A strand and its neighboring helices posed a mixed chemical problem at this site on a UspA domain-containing protein from Leuconostoc fallax. The strand offered backbone groups for hydrogen bonding, while nonpolar side chains lay among several acids and lysines. A nanobody had to cover the greasy patches without leaving polar groups stranded away from water. All of the complexes described here were modeled, and every outcome is a prediction drawn from those models, not a measurement.

Target sequence: MINTIVIPTDGSDTALRAIKYGIGLAKKFDAKIIIVSVIQYPIVTAHTGGPILYEPISDGFDKAANENVSEAIDLIKAEGVAYDALIEKGDPRFVLTTQVVDQFHPDLIVMGKTGTNALTRLLIGSTARYVAENAETNVLLVK

Starting nanobody sequence: QVQLQESGGGLVQPGGSLRLSCAASGTSFVPIDLGWYRQAPGKERELVASISLSGSTDYAESVEGRFTISRDNVKNTLYLQMNSLKPEDTAMYYCRDDLRGSWGQGTQVTVSS

Folding the sequences together gives this model.
Amino acid sequence: MINTIVIPTDGSDTALRAIKYGIGLAKKFDAKIIIVSVIQYPIVTAHTGGPILYEPISDGFDKAANENVSEAIDLIKAEGVAYDALIEKGDPRFVLTTQVVDQFHPDLIVMGKTGTNALTRLLIGSTARYVAENAETNVLLVK
Amino acid sequence: QVQLQESGGGLVQPGGSLRLSCAASGTSFVPIDLGWYRQAPGKERELVASISLSGSTDYAESVEGRFTISRDNVKNTLYLQMNSLKPEDTAMYYCRDDLRGSWGQGTQVTVSS
């Protein structure tokens, strides 16, 4: 019924709550959790027209993504749940609704209602809204 | 698939040092649980050291205190610093992605006077 659960993480408190909720579900269904971190680099290369990344900026985002994945995997591993992880680069809206779905065919996407950029708890973050509206997979939003 | 490539093997005298490297590449998949294994001629392949994504390590008793496993998660590279090498450390050394069961092709370490 539910064999594969995708859980995106951006290091926010709501992402951590989504991970904990997803662990509970995975234990009940004996499902595998795929942790996904999407790095969206800031636009700082407009003047050159080329794919130029400042190494300190790129390293910081790469390091944060790896730390977020590491934290998630430690939680999942401690509960004895099967896991895998990937780090993608790009727009999380498109990565989560196309690339991840095509690659893993998840039965459920479990994600936080808001992300790191949320201004209030009354709003659904833009990524969560887009995924809920456009993914062909069932989506669970966790407060 | 994660692809693994070892390097840094060679011939060294007893008491010497070598540093092995393993580059992980090929996909967006994160190399989560990594290990170094070795196989001497006529013997079974054995675990030397392992390291988790968060940096938690484990060592075979025969190498503890002499070998140090480490990783660079940004570069997706695994290392093995081997100090105080002994003839019994002579083996083919392999990098492995323990989660996925993927192996590198190996690098030879020979400790001989």
């Amino acid at each position: 019924m539910i064999n594969t659960i995708v859980i995106p993480t951006d290091g926010s408190d709501t992402a951590l709550r989504a991970i904990k909720y997803g662990i509970g579900l995975a234990k009940k269904f004996d499902a595998k959790i795929i942790i996904v971190s999407v790095i969206q680099y800031p636009i700082v290369t407009a003047h050159t027209g080329g794919p130029i990344l400042y190494e300190p900026i790129s390293d910081g985002f790469d390091k944060a993504a790896n730390e977020n994945v590491s934290e998630a995997i430690d939680l999942i591993k401690a509960e004895g749940v099967a896991y895998d992880a990937l780090i993608e680069k790009g727009d999380p809206r498109f990565v989560l609704t196309t690339q991840v779905v095509d690659q893993f065919h998840p039965d459920l996407i479990v994600m936080g209602k808001t992300g790191t950029n949320a201004l209030t708890r009354l709003l659904i973050g833009s990524t969560a809204r887009y995924v809920a509206e456009n993914a062909e997979t069932n989506v669970l939003l966790v407060k | 698939q994660v692809q693994l490539q070892e390097s840094g093997g060679g011939l060294v005298q007893p008491g010497g040092s070598l540093r092995l490297s393993c580059a992980a590449s090929g996909t967006s998949f994160v190399p989560i649980d990594l290990g170094w294994y070795r196989q001497a001629p006529g013997k079974e392949r054995e675990l030397v050291a392992s390291i988790s994504l968060s940096g938690s390590t484990d060592y075979a008793e025969s190498v503890e205190g002499r070998f140090t496993i480490s990783r660079d998660n940004v570069k997706n590279t695994l290392y093995l610093q081997m100090n105080s090498l002994k003839p019994e450390d002579t083996a083919m050394y392999y990098c492995r992605d323990d989660l996925r069961g993927s192996w590198g092709q190996g690098t030879q370490v020979t400790v001989s006077s």

Residues are numbered sequentially along each chain, not by an antibody scheme. In the starting model, the binder's CDR1 ran along the target strand, with S28 and V30 making backbone hydrogen bonds to target I87 and A85. Binder F29 and I32 added packing, and D33 paired with target K77. CDR2 residues L53 and S54 and framework residues N73 and V74 lay against a target helix, while L99 and R100 of CDR3 met target Y83 and D84. Each step was compared with the parent sequence, meaning the best design up to that point.

Step 1 made two changes in CDR2, S52R and S54D, and predicted affinity was much lower. Binder S52 had only grazed target K77, whereas R52 formed a salt bridge with target D74 and a hydrogen bond to S70. Position 54 gave up its hydrogen bond to D74 and rested on S70 instead, perhaps because the two carboxylates repelled each other. The pose shifted, and although binder F29 and L53 picked up target I34 and N66, binder S28 lost its packing on L86 and its bonds to I87 and E88. The new salt bridge apparently did not repay those losses.

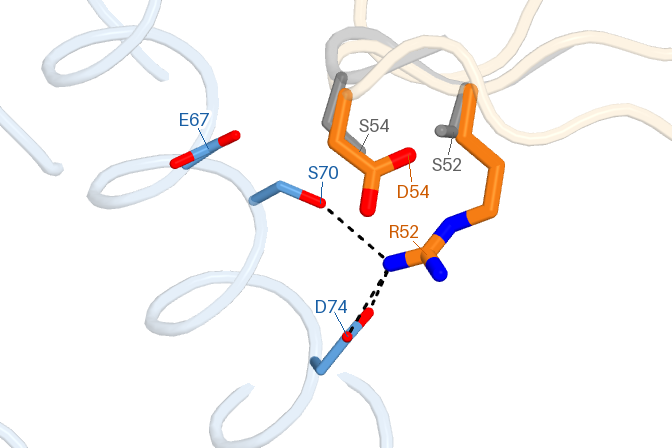
S52R and S54D near target E67, S70 and D74, with the old binder laid onto the new pose, old side chains in gray, new ones in orange and target residues in blue. In every panel, a dashed line is a polar contact in that particular model; the discussion ignores those that don't recur across predictions.

Step 2 combined F29M and V30Y in CDR1 and was computed to be strongly unfavorable. Binder M29 kept the contact with target F104 but not with D84. V30 had packed along target A85, L86 and I87; Y30 still touched I87 but turned to N66, packing and hydrogen-bonding there. The backbone bonds to A85 and I87 both disappeared, as did the packing of binder I32 on target I73. This suggested that the loop had loosened from the strand, though neither change was tested alone.

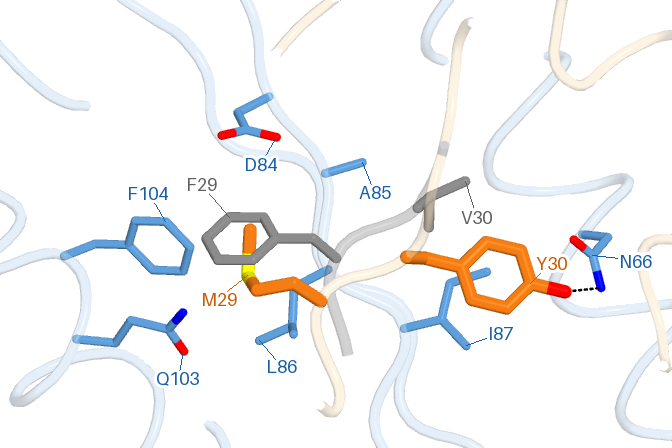
F29M and V30Y with target N66, D84 through I87, Q103 and F104.

Step 3 introduced S54N in CDR2, which was predicted to boost binding. Like serine, the asparagine hydrogen-bonded to target D74, and it also packed against that residue. A neutral amide can donate to a carboxylate while offering more surface than a hydroxyl, which may explain the gain. The S54N design became the parent sequence.

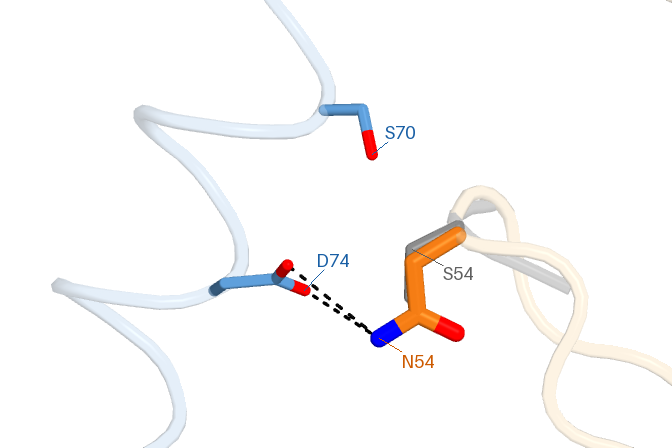
S54N beside target S70 and D74.

Step 4 tried S28L in CDR1, and the variant scored below the parent sequence. Leucine preserved the packing on target L86 and E88 and the backbone bond to I87, but it had no hydroxyl with which to hydrogen-bond to E88. Trading a polar partner for hydrocarbon next to an acid was the likely cost.

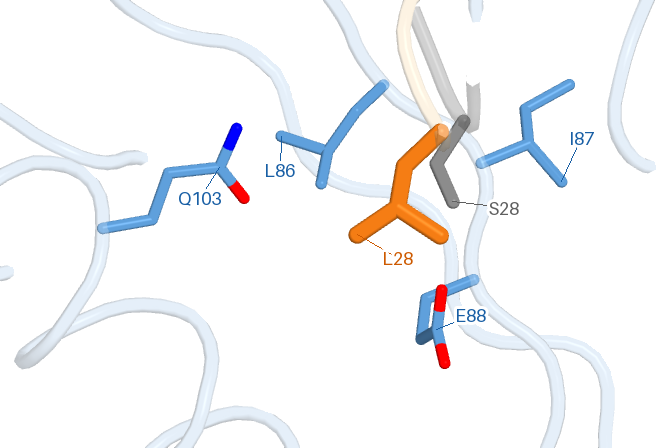
S28L with target L86, I87, E88 and Q103.

Step 5 paired S28M in CDR1 with N54R in CDR2, a combination predicted to diminish binding sharply. Methionine behaved like leucine at binder position 28, keeping the packing and backbone bond while losing the hydrogen bond to target E88. R54 replaced the asparagine's contacts with a salt bridge to target D74 and packing on S70. Those contacts did not account for so large a drop, and the two changes could not be separated.

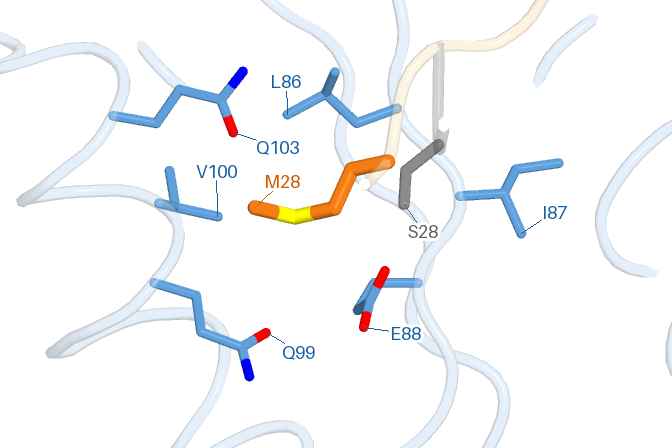
S28M among target L86, I87, E88, Q99, V100 and Q103.

Step 6 brought together S28A in CDR1 and L99F in CDR3, and was predicted to destabilize the complex substantially. Binder A28 made neither of the serine's hydrogen bonds and only brushed target L86, E88, Q103 and F104. F99 stayed on target Y83 but lost the leucine's contact with D84. Binder I32 also came away from target I73 and D84, and binder N54 lost its hydrogen bond to D74. The disturbance thus reached all three loops, and either change could have contributed.

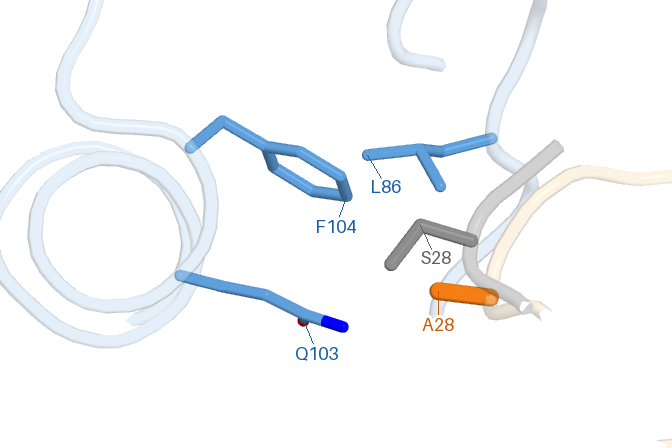
S28A near target L86, Q103 and F104, with the old binder laid onto the new pose.

Step 7 made V30A in CDR1 and R100N in CDR3, and scored far below the parent sequence. The model could not place this nanobody reliably, so no new contacts could be assigned. Alanine removed the branched side chain that had covered target A85, L86 and I87, and asparagine removed the charge that had paired with target D84. Either loss, or both, could have mattered.

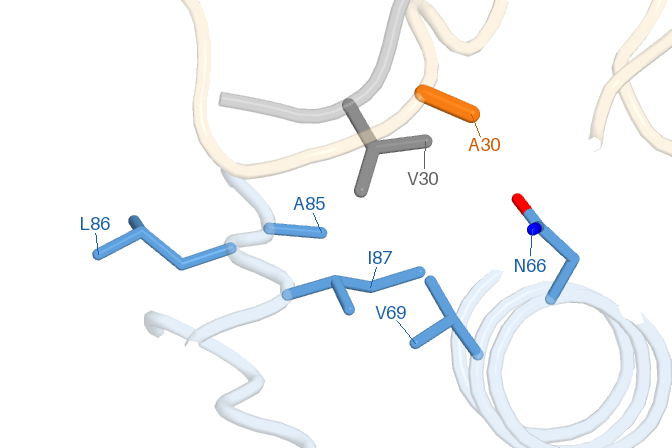
V30A near target N66, V69, A85, L86 and I87, with the variant laid onto the earlier design's pose.

Step 8 placed I32W in CDR1, and predicted affinity was far lower. The isoleucine had sat against target I73, Y83 and D84, where the helix meets the strand. With tryptophan, no dependable binding arrangement emerged. A plausible reading was that the broad, rigid indole could not fit a space suited to a compact aliphatic group.

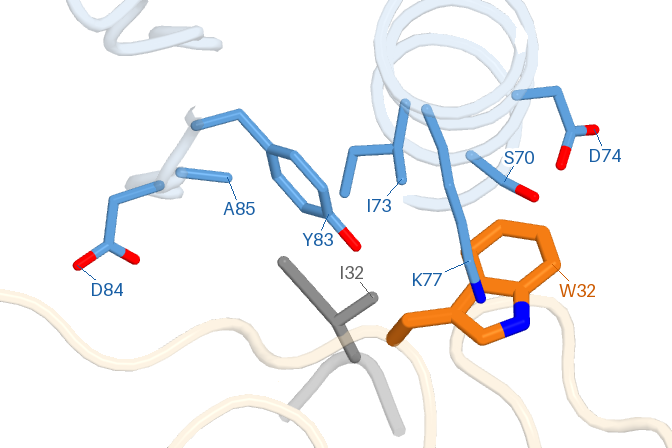
I32W with target S70, I73, D74, K77, Y83, D84 and A85.

Step 9 tested L99R in CDR3, which left predicted binding essentially unchanged. Leucine had packed on target Y83 and D84. Arginine kept the packing on Y83 and hydrogen-bonded to both its backbone and its side chain, but the contact with D84 went, as did that of binder I32 with D84. The polar gains seemed to balance the lost packing, and the parent sequence was retained.

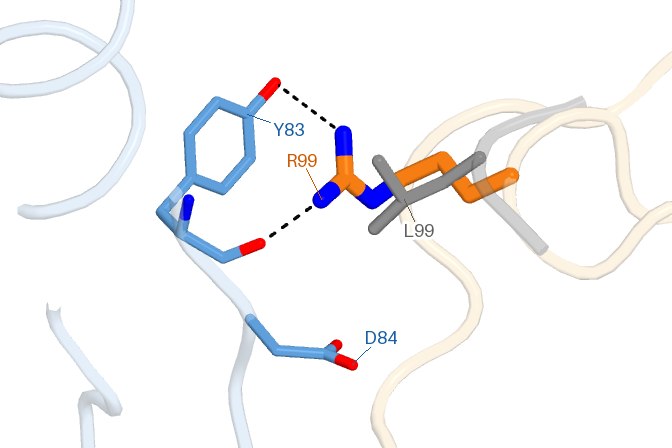
L99R beside target Y83 and D84.

Step 10 joined F29I and D33E in CDR1 and was computed to be unfavorable. In the parent sequence, the ring of binder F29 lay on target D84, L86 and F104, whereas isoleucine made only glancing contact with A85, L86 and Q103. Binder E33 maintained the salt bridge to target K77. Lost aromatic packing was the more visible explanation, although a cost from the longer acid could not be excluded.

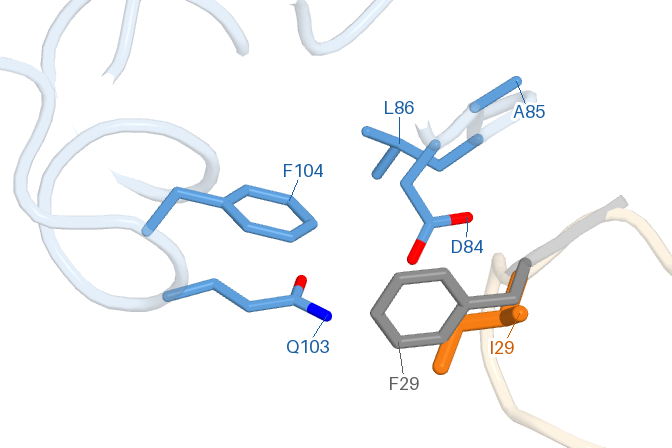
F29I with target D84, A85, L86, Q103 and F104.

Step 11 introduced I32N in CDR1 and was predicted to diminish binding severely. The packing on target I73, Y83 and D84 gave way to an uncertain pose. Asparagine is close to isoleucine in size, but its amide is costly to bury against nonpolar surface. Taken with the tryptophan result, this suggested that the position needed both a modest size and hydrophobic character.

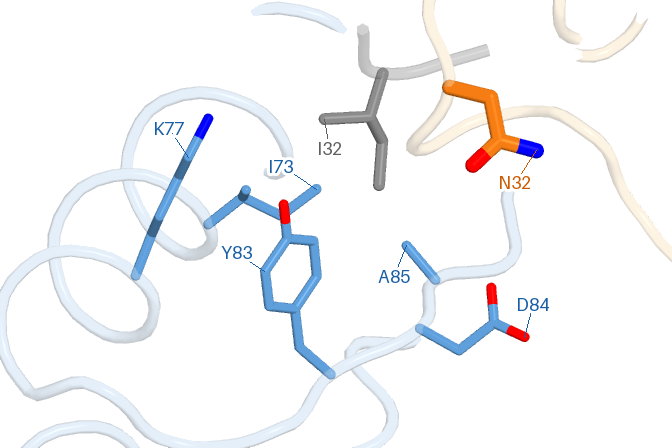
I32N with target I73, K77, Y83, D84 and A85.

Step 12 combined N54S in CDR2 with R100K in CDR3, and predicted affinity was higher. The restored binder S54 kept the hydrogen bond to target D74 without the asparagine's packing, and K100 took over the salt bridge to target D84. Binder I32 gained packing on target A85, while binder S28 stopped packing on E88. The smaller lysine may have let CDR1 settle a little differently, but the contacts gave no firm explanation. This design became the parent sequence.

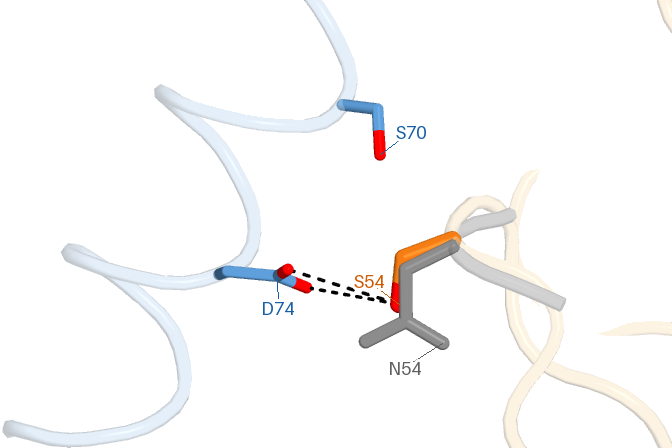
N54S beside target S70 and D74.

Step 13 made D33Y in CDR1, and the variant scored far below the parent sequence. The binder's aspartate had formed a salt bridge with target K77 and a hydrogen bond with target Y83. With tyrosine, the model found no trustworthy pose. A phenol can hydrogen-bond, but it is much bulkier and offers the lysine no countercharge.

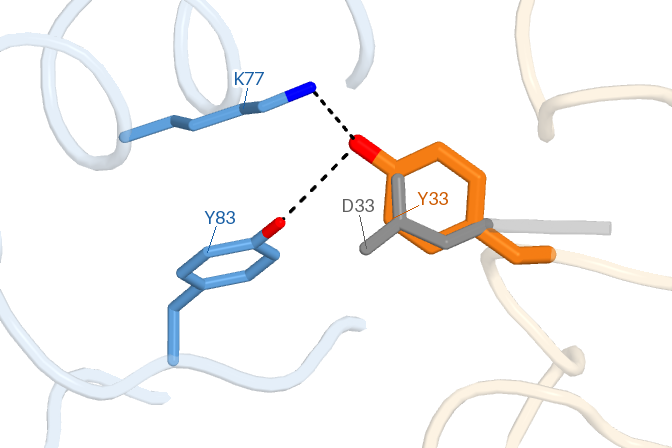
D33Y with target K77 and Y83.

Step 14 tried D33L at the same binder position and was predicted to destabilize the complex greatly. Again the nanobody's placement was unresolved. Leucine is branched like aspartate and much nearer its size, yet its side chain can make neither polar contact with target K77 and Y83. The missing carboxylate, more than bulk, therefore seemed to be the problem shared with tyrosine.

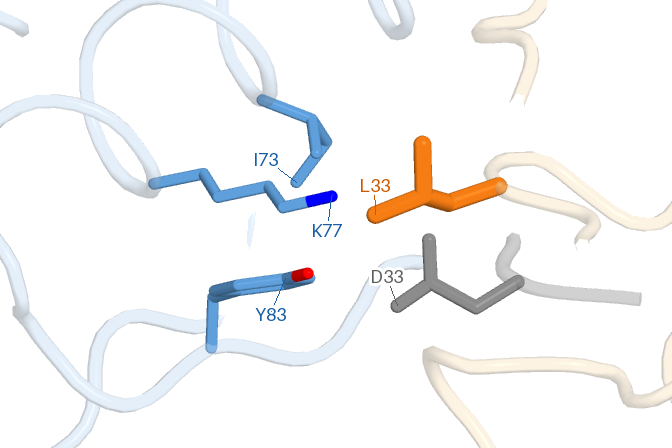
D33L with target I73, K77 and Y83.

Step 15 put K100V into CDR3, a change computed to be highly unfavorable. The salt bridge to target D84 vanished, and the short valine found no lasting partner. The pose moved: binder S28 left target L86, I87 and E88 for a hydrogen bond with Q103, while binder F29 and L53 picked up target I34 and I73. The charge pair in CDR3 apparently helped hold CDR1 in register with the strand.

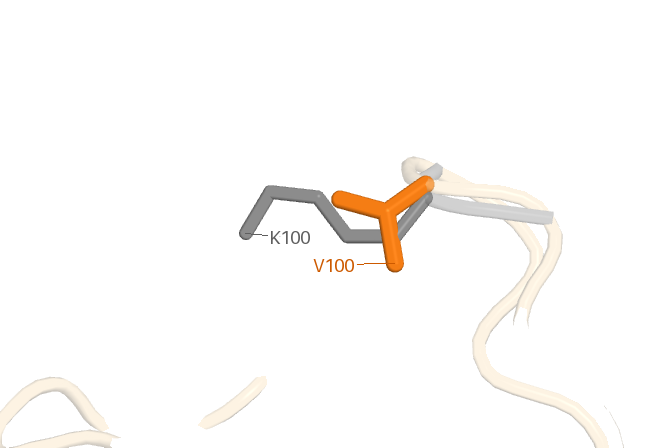
K100V, with the old binder laid onto the new pose and no target residue near enough to be drawn.

The best design overall came from step 12, and its interface was modeled with confidence. Because position 54 had returned to serine, it differed from the start only by R100K, so its higher predicted affinity relative to the start could be credited to that change. N54 was never tested together with K100.

Final nanobody sequence: QVQLQESGGGLVQPGGSLRLSCAASGTSFVPIDLGWYRQAPGKERELVASISLSGSTDYAESVEGRFTISRDNVKNTLYLQMNSLKPEDTAMYYCRDDLKGSWGQGTQVTVSS

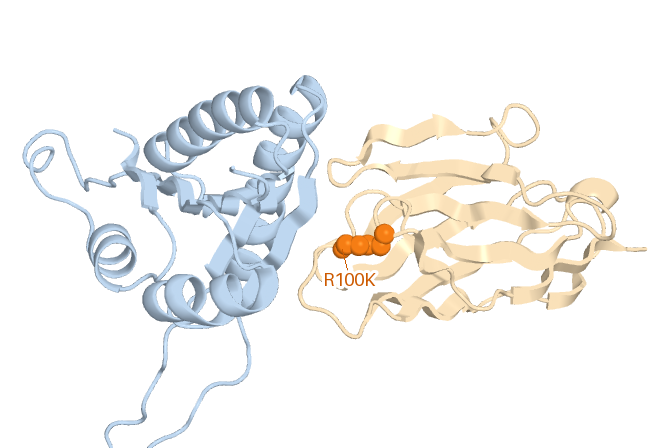
The whole final complex, with the target in pale blue, the binder in pale orange and the side chain that differs from the start as orange spheres.

For this target, the predictions favored a CDR1 loop whose backbone paired with target A85 and I87. They favored a serine at binder position 28 to hydrogen-bond with target E88, and a compact hydrophobe, isoleucine, at 32 between helix and strand. Phenylalanine at 29 and valine at 30 supplied further packing, though the evidence for them came only from paired changes. On the binder's side, the preferred charges were an acid at 33 facing target K77 and a base at 100 facing target D84, with lysine ahead of arginine. Binder position 54 suited a small neutral donor to target D74, and 99 accepted leucine or arginine. The models argued against bulky or polar residues at 32, uncharged ones at 33 or 100, nonpolar ones at 28, and new contacts gained at the expense of the strand pairing.